A protein surface that mixes charged side chains with hydrophobic ones poses a chemical problem: a binder must cover the nonpolar atoms without leaving buried polar groups unpaired. The target here, an HTH luxR-type domain-containing protein from Streptomyces, presented such a surface on its helices and loops, and the binder was a nanobody. All structures and binding effects were computed in silico rather than measured.

Target sequence: MAAGDAVITPGLTRALIDAVRQQRTTHPLHQASGLDTLTGREHDVLIAAASGWSNAEIAERLSIAPTTVKTHVSNILAKIGARARVQAVAFAYESGLIRPAA

Starting nanobody: EVQLQASGGGLVQAGGSLRLSCAASRSISINYPYGWYRQAPGKQRELVASIFGISTTIYPDSVKGRFAISRDNAENTVYLQMNSLKPEDTAVYYCNTEINPGRDFWGQGTQVTVSS

Modelled complex:
Amino acid sequence: MAAGDAVITPGLTRALIDAVRQQRTTHPLHQASGLDTLTGREHDVLIAAASGWSNAEIAERLSIAPTTVKTHVSNILAKIGARARVQAVAFAYESGLIRPAA
Amino acid sequence: EVQLQASGGGLVQAGGSLRLSCAASRSISINYPYGWYRQAPGKQRELVASIFGISTTIYPDSVKGRFAISRDNAENTVYLQMNSLKPEDTAVYYCNTEINPGRDFWGQGTQVTVSS
């Protein structure tokens, strides 16, 4: 039933945050094609994905079709320059869109 | 360990308005759905309104255009403005947030009764 990068666990999320923080101490943050290029809907889809929801759960929670969720994820990836959902999750934490629960 | 307290219910005539409040014991991130459900006697609990992120609000057709959800992060509170109330809106209203998939927190209900 898995559909690619549908689910991010809290433990994986913490590891991604640590990797991003390590990178930030080495390089200045550049956000020219970042968070502010997303529509409000794309913004909320990114939040949901980074919070660990599968595409099916996102579709349910946002009351949109699963194919629409896939389109939004694809558009988000293109807009932020990410090649995969994991990089989009890292972007969400790096940009401050999402804060770790702890 | 989030506690949610719903209030603002009562008796109102059809066509009237009520505003429900749901105060959280601590800040709830915009990253988590926050909203309202209702349950009438003998019926299943149903979603009434949900707010998420910076732009998403969800309403079933039965209340769309009549109910509006909003949140005040400074007060850790979510509101449900209910206008043009109908007897069919009579129910116990519950607030809810879902911190992770499968981890729901529910408040105590508040009764709304709409008379003809």
């Amino acid at each position: 039933m898995a559909a690619g990068d549908a689910v991010i666990t809290p433990g994986l999320t913490r590891a991604l945050i640590d990797a991003v923080r390590q990178q930030r101490t080495t390089h200045p943050l550049h956000q020219a094609s970042g968070l502010d290029t997303l529509t409000g809907r794309e913004h909320d889809v990114l939040i949901a994905a980074a919070s660990g929801w599968s595409n099916a759960e996102i579709a349910e929670r946002l009351s949109i079709a699963p194919t629409t969720v896939k389109t939004h994820v694809s558009n988000i990836l293109a807009k932020i320059g990410a090649r995969a959902r994991v990089q989009a999750v890292a972007f969400a934490y790096e940009s401050g869109l999402i804060r770790p629960a702890a | 360990e989030v506690q949610l307290q719903a209030s603002g219910g009562g008796l109102v005539q059809a066509g009237g308005s009520l505003r429900l409040s749901c105060a959280a014991s601590r800040s709830i991130s915009i990253n988590y759905p926050y909203g309202w459900y209702r349950q009438a006697p003998g019926k299943q609990r149903e979603l009434v309104a949900s707010i998420f992120g910076i732009s998403t609000t969800i309403y079933p057709d039965s209340v769309k255009g009549r109910f509006a959800i909003s949140r005040d992060n400074a007060e850790n509170t979510v509101y449900l403005q209910m206008n043009s109330l109908k007897p069919e809106d009579t129910a116990v209203y519950y607030c809810n947030t879902e911190i992770n998939p499968g981890r729901d927190f529910w408040g105590q209900g508040t009764q709304v009764t709409v008379s003809s």

Numbering is sequential along each chain, and residues belong to the binder unless assigned to the target. The starting nanobody had no reliably modelled binding mode. Each trial was made on, and compared with, the working design, the best obtained up to that point.

Following Ser29Glu/Ile58Lys, the binder was predicted to bind more strongly. A defined complex emerged, in which Glu29 in CDR1 formed a salt bridge with target Arg99, while Lys58 in CDR2 hydrogen-bonded to target Ser63 and the backbone of target Glu60. This trial alone could not apportion the credit, and both substitutions entered the working design.

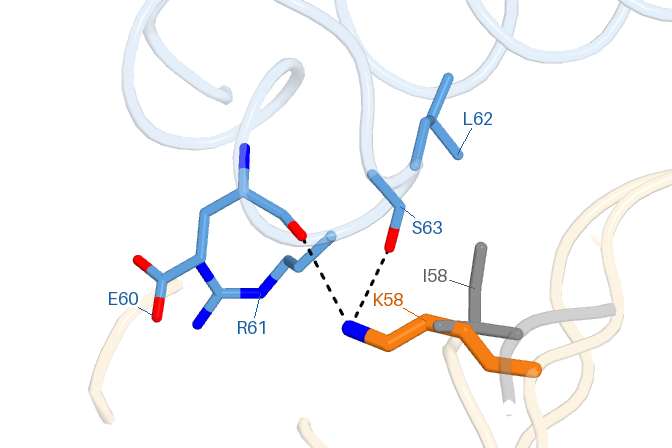
Ile58Lys beside target Glu60, Arg61, Leu62 and Ser63, with the old side chain gray, the new one orange and target residues blue. Here and below, any dashes link polar atoms that lie close in one sampled model; some don't hold up in repeat predictions, and the text doesn't count them.

Predicted binding after Ile30Met/Ser55Trp/Glu98Gly was weaker, and the complex became uncertain. Ile30 had rested on target Ile47, Ser55 in CDR2 had hydrogen-bonded to target Asp44 and the backbone of target Gly40, and Glu98 in CDR3 had paired with target Arg61. An indole may have been too large for the serine's place, although the effects were not separable.

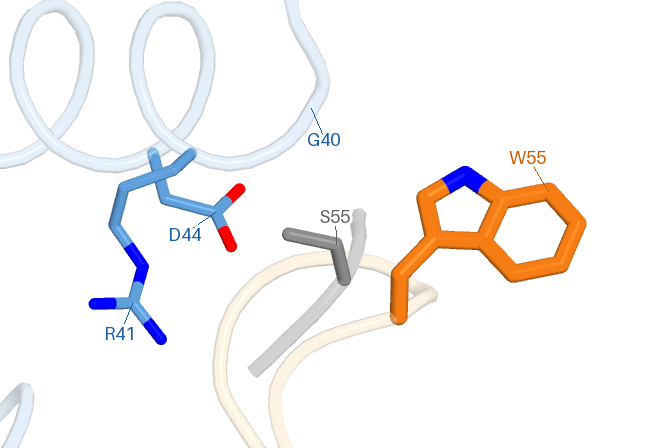
Ser55Trp, laid onto the earlier design's pose, near target Gly40, Arg41 and Asp44.

When Asn31Asp/Phe52Leu/Glu98Tyr was examined, modelled binding was greatly diminished, with no dependable structure. Asn31 had touched target Ile98, and Phe52 in CDR2 had lain against target Asp44, Ile47, Ala48, Trp53 and Leu62. Leucine might have underfilled this largely nonpolar patch, but the variant also added a charge at position 31 and removed the partner of target Arg61.

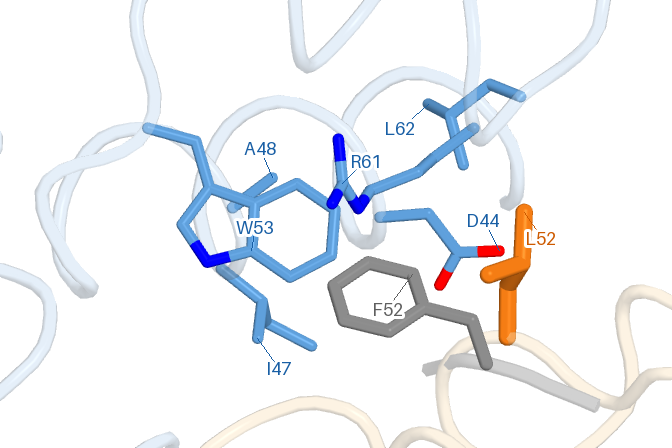
Phe52Leu, laid onto the earlier design's pose, among target Asp44, Ile47, Ala48, Trp53 and Leu62.

Following Ile30Met/Asn31His/Lys58Tyr, the binder was expected to bind more weakly, and could not be placed with confidence. The substitutions reshaped the CDR1 side chains touching target Ile47 and Ile98 and removed the amine of Lys58, a likely hydrogen-bond donor. Which change mattered remained unresolved.

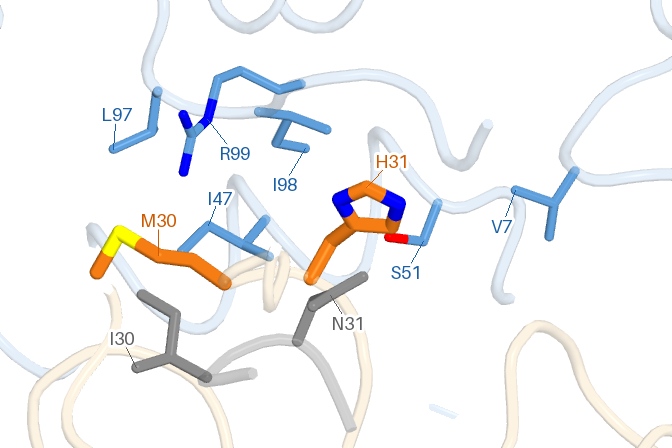
Asn31His and Ile30Met near target Ile47, Ser51, Leu97 and Ile98.

Computed binding after Ser55Asn/Asn100Tyr was about the same. Asn55 still lay against target Gly40 and kept its backbone hydrogen bond to target Asp44, but lost the serine's other hydrogen bonds. Position 100 in CDR3 made no persistent contact with either side chain. A new hydrogen bond from Asn31 to target Ser51 may have offset the loss. The pair was not retained.

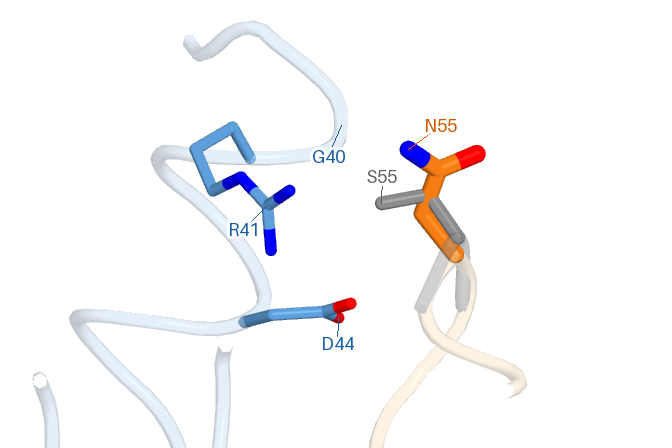
Ser55Asn beside target Gly40, Arg41 and Asp44.

With Phe52Lys/Ser55His, predicted binding was sharply diminished and the binding mode was no longer defined. Lysine would bring a charge to the hydrophobic patch around target Ala48 and Leu62, and histidine a ring to the close approach at target Gly40. Either could have been costly.

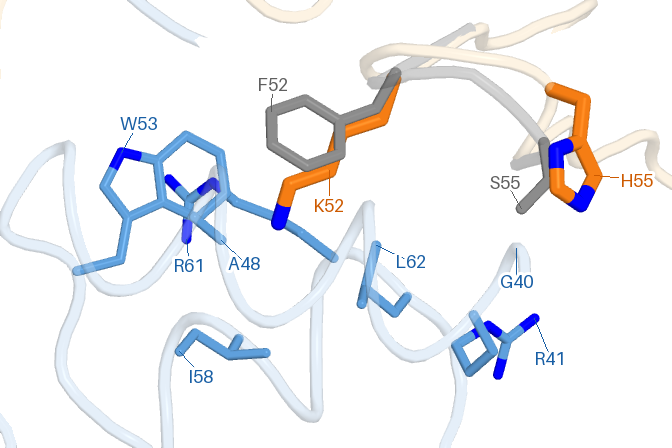
Ser55His and Phe52Lys, laid onto the earlier design's pose, near target Gly40, Ala48, Trp53 and Leu62.

Following Glu98Phe, the binder was predicted to bind about as strongly as before. The salt bridge to target Arg61 gave way to packing against the same residue, and Pro101 lost its contacts with target Trp53 and Glu57. Arginine can accommodate an aromatic ring as well as a carboxylate, so the ion pair appeared replaceable. The working design kept Glu98.

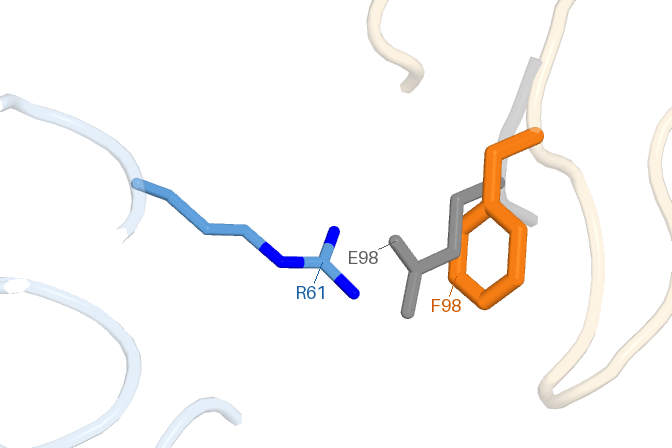
Glu98Phe beside target Arg61.

Modelled binding after Thr56Asn was weaker, and no reliable complex was obtained. Thr56 in CDR2 had hydrogen-bonded to target Asp44 through both backbone and side chain while touching target Leu62. Asparagine, though also polar, lacks the methyl group and holds its donor farther out, which probably suited this mixed environment less well.

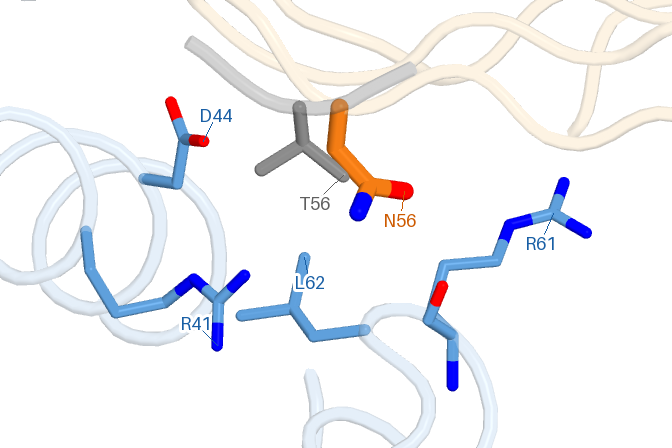
Thr56Asn among target Arg41, Asp44, Arg61 and Leu62.

When Lys58Ile was examined, predicted binding was enhanced. Hydrogen bonds to target Glu60 and Ser63 were exchanged for packing on target Leu62, suggesting that nonpolar contact was worth more here than polar bonds that compete with water. The reversion was carried forward. Because the working design now differed from the start only by Ser29Glu, that substitution accounted for the gain so far.

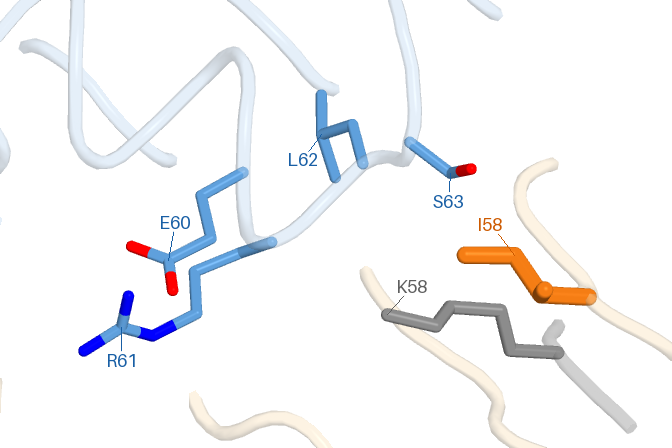
Lys58Ile beside target Glu60, Arg61, Leu62 and Ser63.

Following Pro33Leu/Phe52Leu/Gly53Asp, the binder was expected to bind far more weakly, and its placement became uncertain. Pro33 in CDR1 had contacted target Trp53, and Gly53 had only grazed target Asp44 and Ile47. A carboxylate so near target Asp44 could have been repelled, and the Phe52 ring was again missing, so little could be concluded about Leu33.

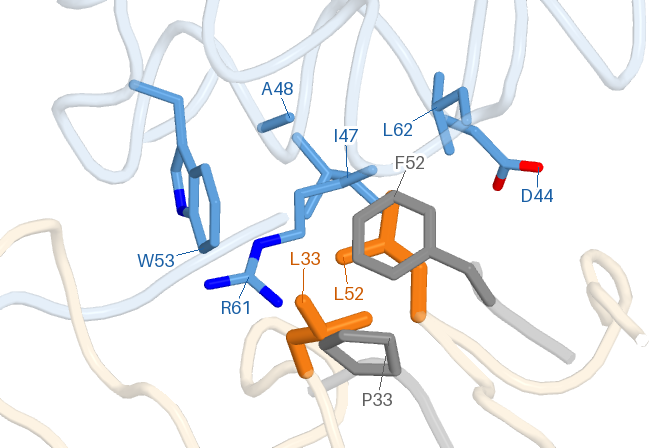
Phe52Leu and Pro33Leu near target Ile47, Ala48, Trp53, Arg61 and Leu62.

Computed binding after Phe52Leu/Ser55Phe/Ile58Leu was much weaker, with no trustworthy structure. The variant shrank the side chain over target Ile47 and Ala48, replaced a hydrogen-bonding hydroxyl with a ring beside target Gly40, and altered the branching against target Leu62. Hydrophobicity alone evidently did not suffice in CDR2.

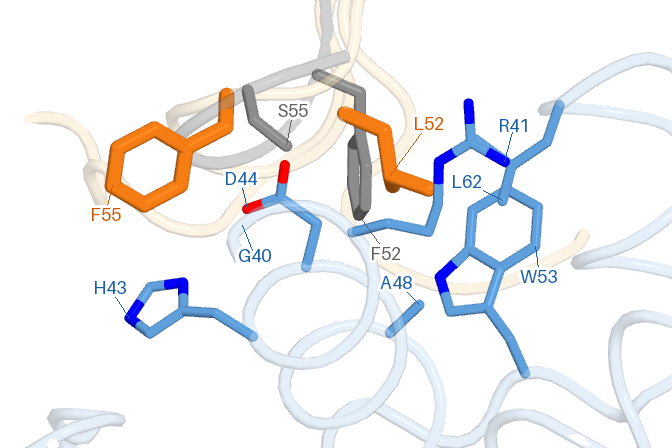
Ser55Phe and Phe52Leu near target Gly40, Asp44, Ala48, Trp53 and Leu62.

With Ile30Leu/Phe52Tyr, modelled binding was greatly diminished and the complex was undefined. Both substitutions were conservative, yet the tyrosine hydroxyl may have found no room or partner in the patch that Phe52 had covered. The changed shape of residue 30 against target Ile47 could also have contributed.

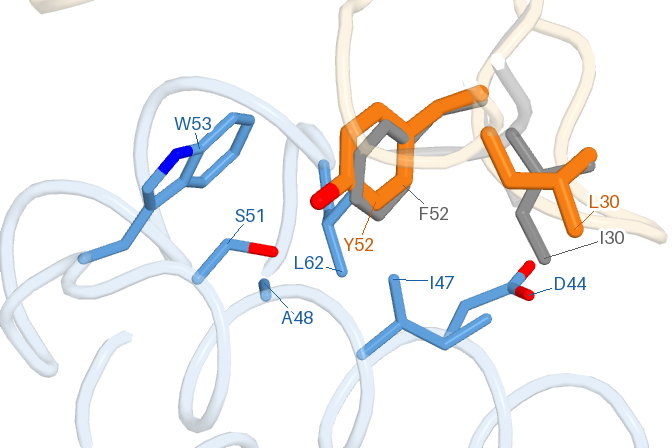
Phe52Tyr and Ile30Leu, laid onto the earlier design's pose, near target Ile47, Ala48, Trp53 and Leu62.

Following Phe52Val, the binder was predicted to bind far more weakly, with no settled binding mode. This single substitution isolated the importance of position 52. Valine is nonpolar, but was presumably too short to span target Asp44, Ile47, Ala48 and Leu62 as the phenyl ring had.

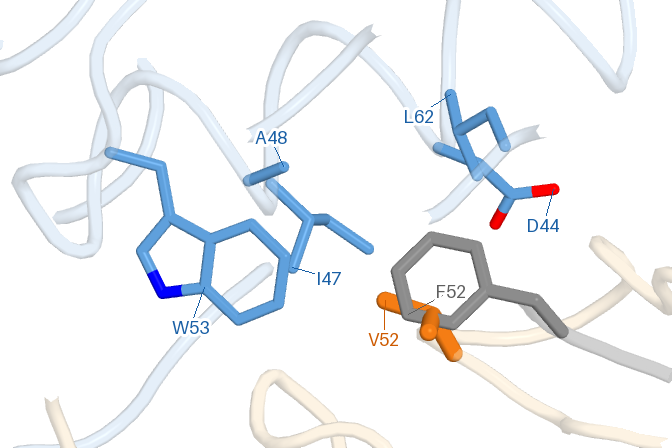
Phe52Val among target Asp44, Ile47, Ala48, Trp53 and Leu62.

Predicted binding after Ile58Thr was weaker, although the complex remained defined. Threonine touched target Ser63 in place of target Leu62. As with lysine, a more polar residue gave up the leucine contact, supporting the inference that hydrophobic packing was useful here.

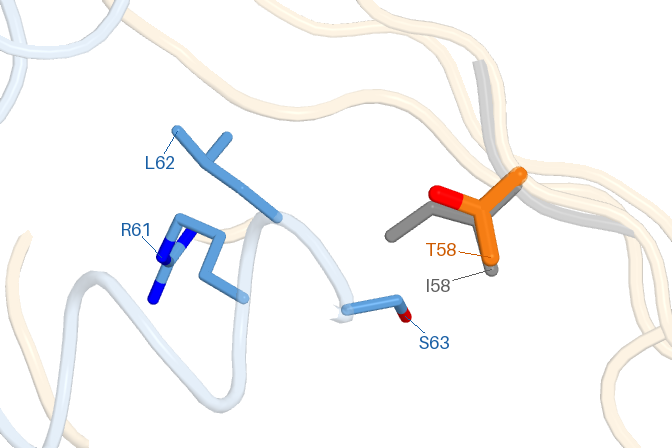
Ile58Thr, with the old binder laid onto the new pose, beside target Arg61, Leu62 and Ser63.

When Pro33Asp/Ser55Gly/Thr56Asp was examined, computed binding was severely diminished and no credible structure resulted. The variant removed both hydroxyls that had engaged target Asp44 and put a like charge in place of one. It also introduced a carboxylate where Pro33 had met target Trp53. Repulsion and lost hydrogen bonds were plausible causes, but were not tested separately.

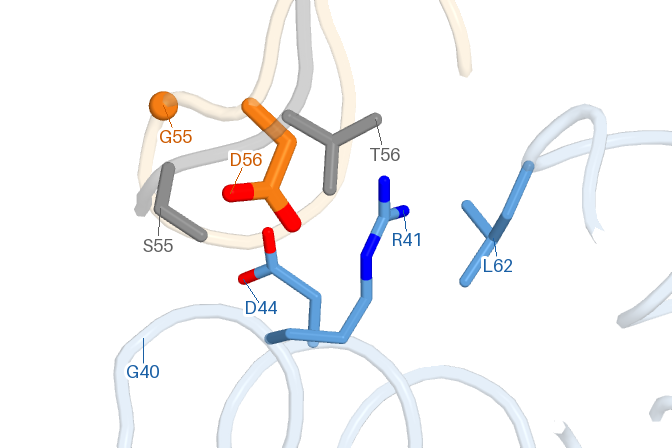
Thr56Asp and Ser55Gly near target Gly40, Arg41, Asp44 and Leu62.

Following Pro33Leu/Glu98Phe/Asp104Ser, the binder was predicted to bind far more strongly. Leu33 kept the contact with target Trp53 and extended to target Arg61, while Phe98 packed against both in place of the salt bridge. Asn31 gained a hydrogen bond to target Ser51 and the Ile99 backbone one to target Trp53, which Pro101 no longer touched. Position 104 in CDR3 had no lasting contact before or after. Since Glu98Phe alone had been neutral in an earlier background, Leu33 and Phe98 may have cooperated, but an indirect effect of Ser104 could not be excluded. All three substitutions were retained.

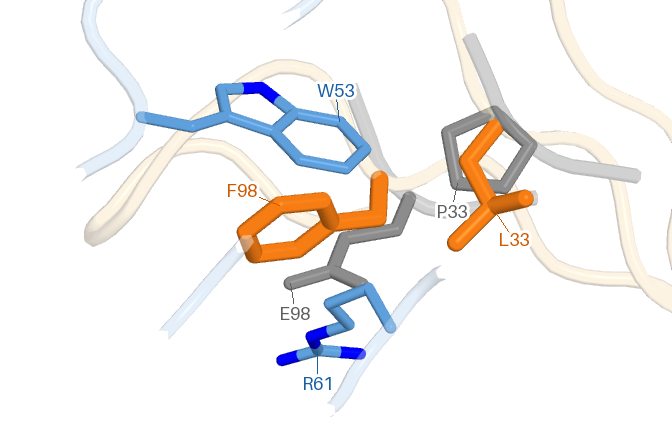
Glu98Phe and Pro33Leu beside target Trp53 and Arg61.

This variant was the best design overall, differing from the start by Ser29Glu/Pro33Leu/Glu98Phe/Asp104Ser. Its predicted binding was far stronger than that of the starting nanobody, although confidence in the modelled interface was only moderate.

Final nanobody: EVQLQASGGGLVQAGGSLRLSCAASRSIEINYLYGWYRQAPGKQRELVASIFGISTTIYPDSVKGRFAISRDNAENTVYLQMNSLKPEDTAVYYCNTFINPGRSFWGQGTQVTVSS

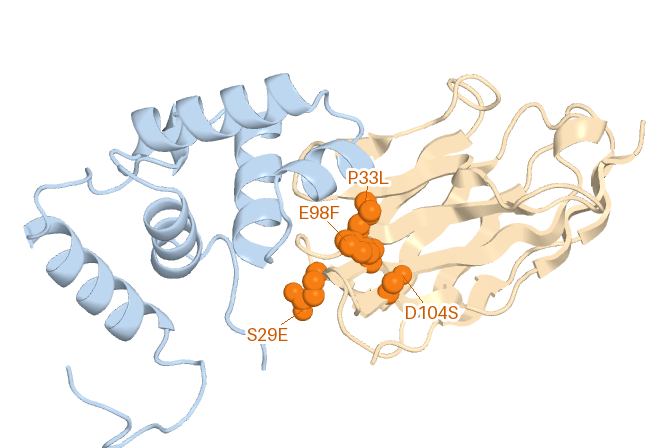
The whole final complex, with the target pale blue, the binder pale orange and side chains that differ from the start as orange spheres.

For this target, the predictions favored a phenylalanine at position 52 over the patch formed by target Ile47, Ala48, Trp53 and Leu62. Next to it, they favored small hydroxyl-bearing residues, Ser55 and Thr56, whose backbones and side chains bonded to target Asp44, although Asn55 was tolerated in one pairing. At the edges, they favored an acidic residue at 29 facing target Arg99 and an isoleucine at 58 against target Leu62. Around target Trp53 and Arg61, the preferred combination had hydrophobic Leu33 and aromatic Phe98, accompanied by Ser104.

The predictions argued against valine at 52, asparagine at 56, and lysine or threonine at 58. With less certainty, because the substitutions came in groups, they also disfavored the other replacements tried for Phe52, rings at 55, carboxylates near target Asp44, and changes to Ile30 and Asn31, which met target Ile47 and Ser51 in the final model.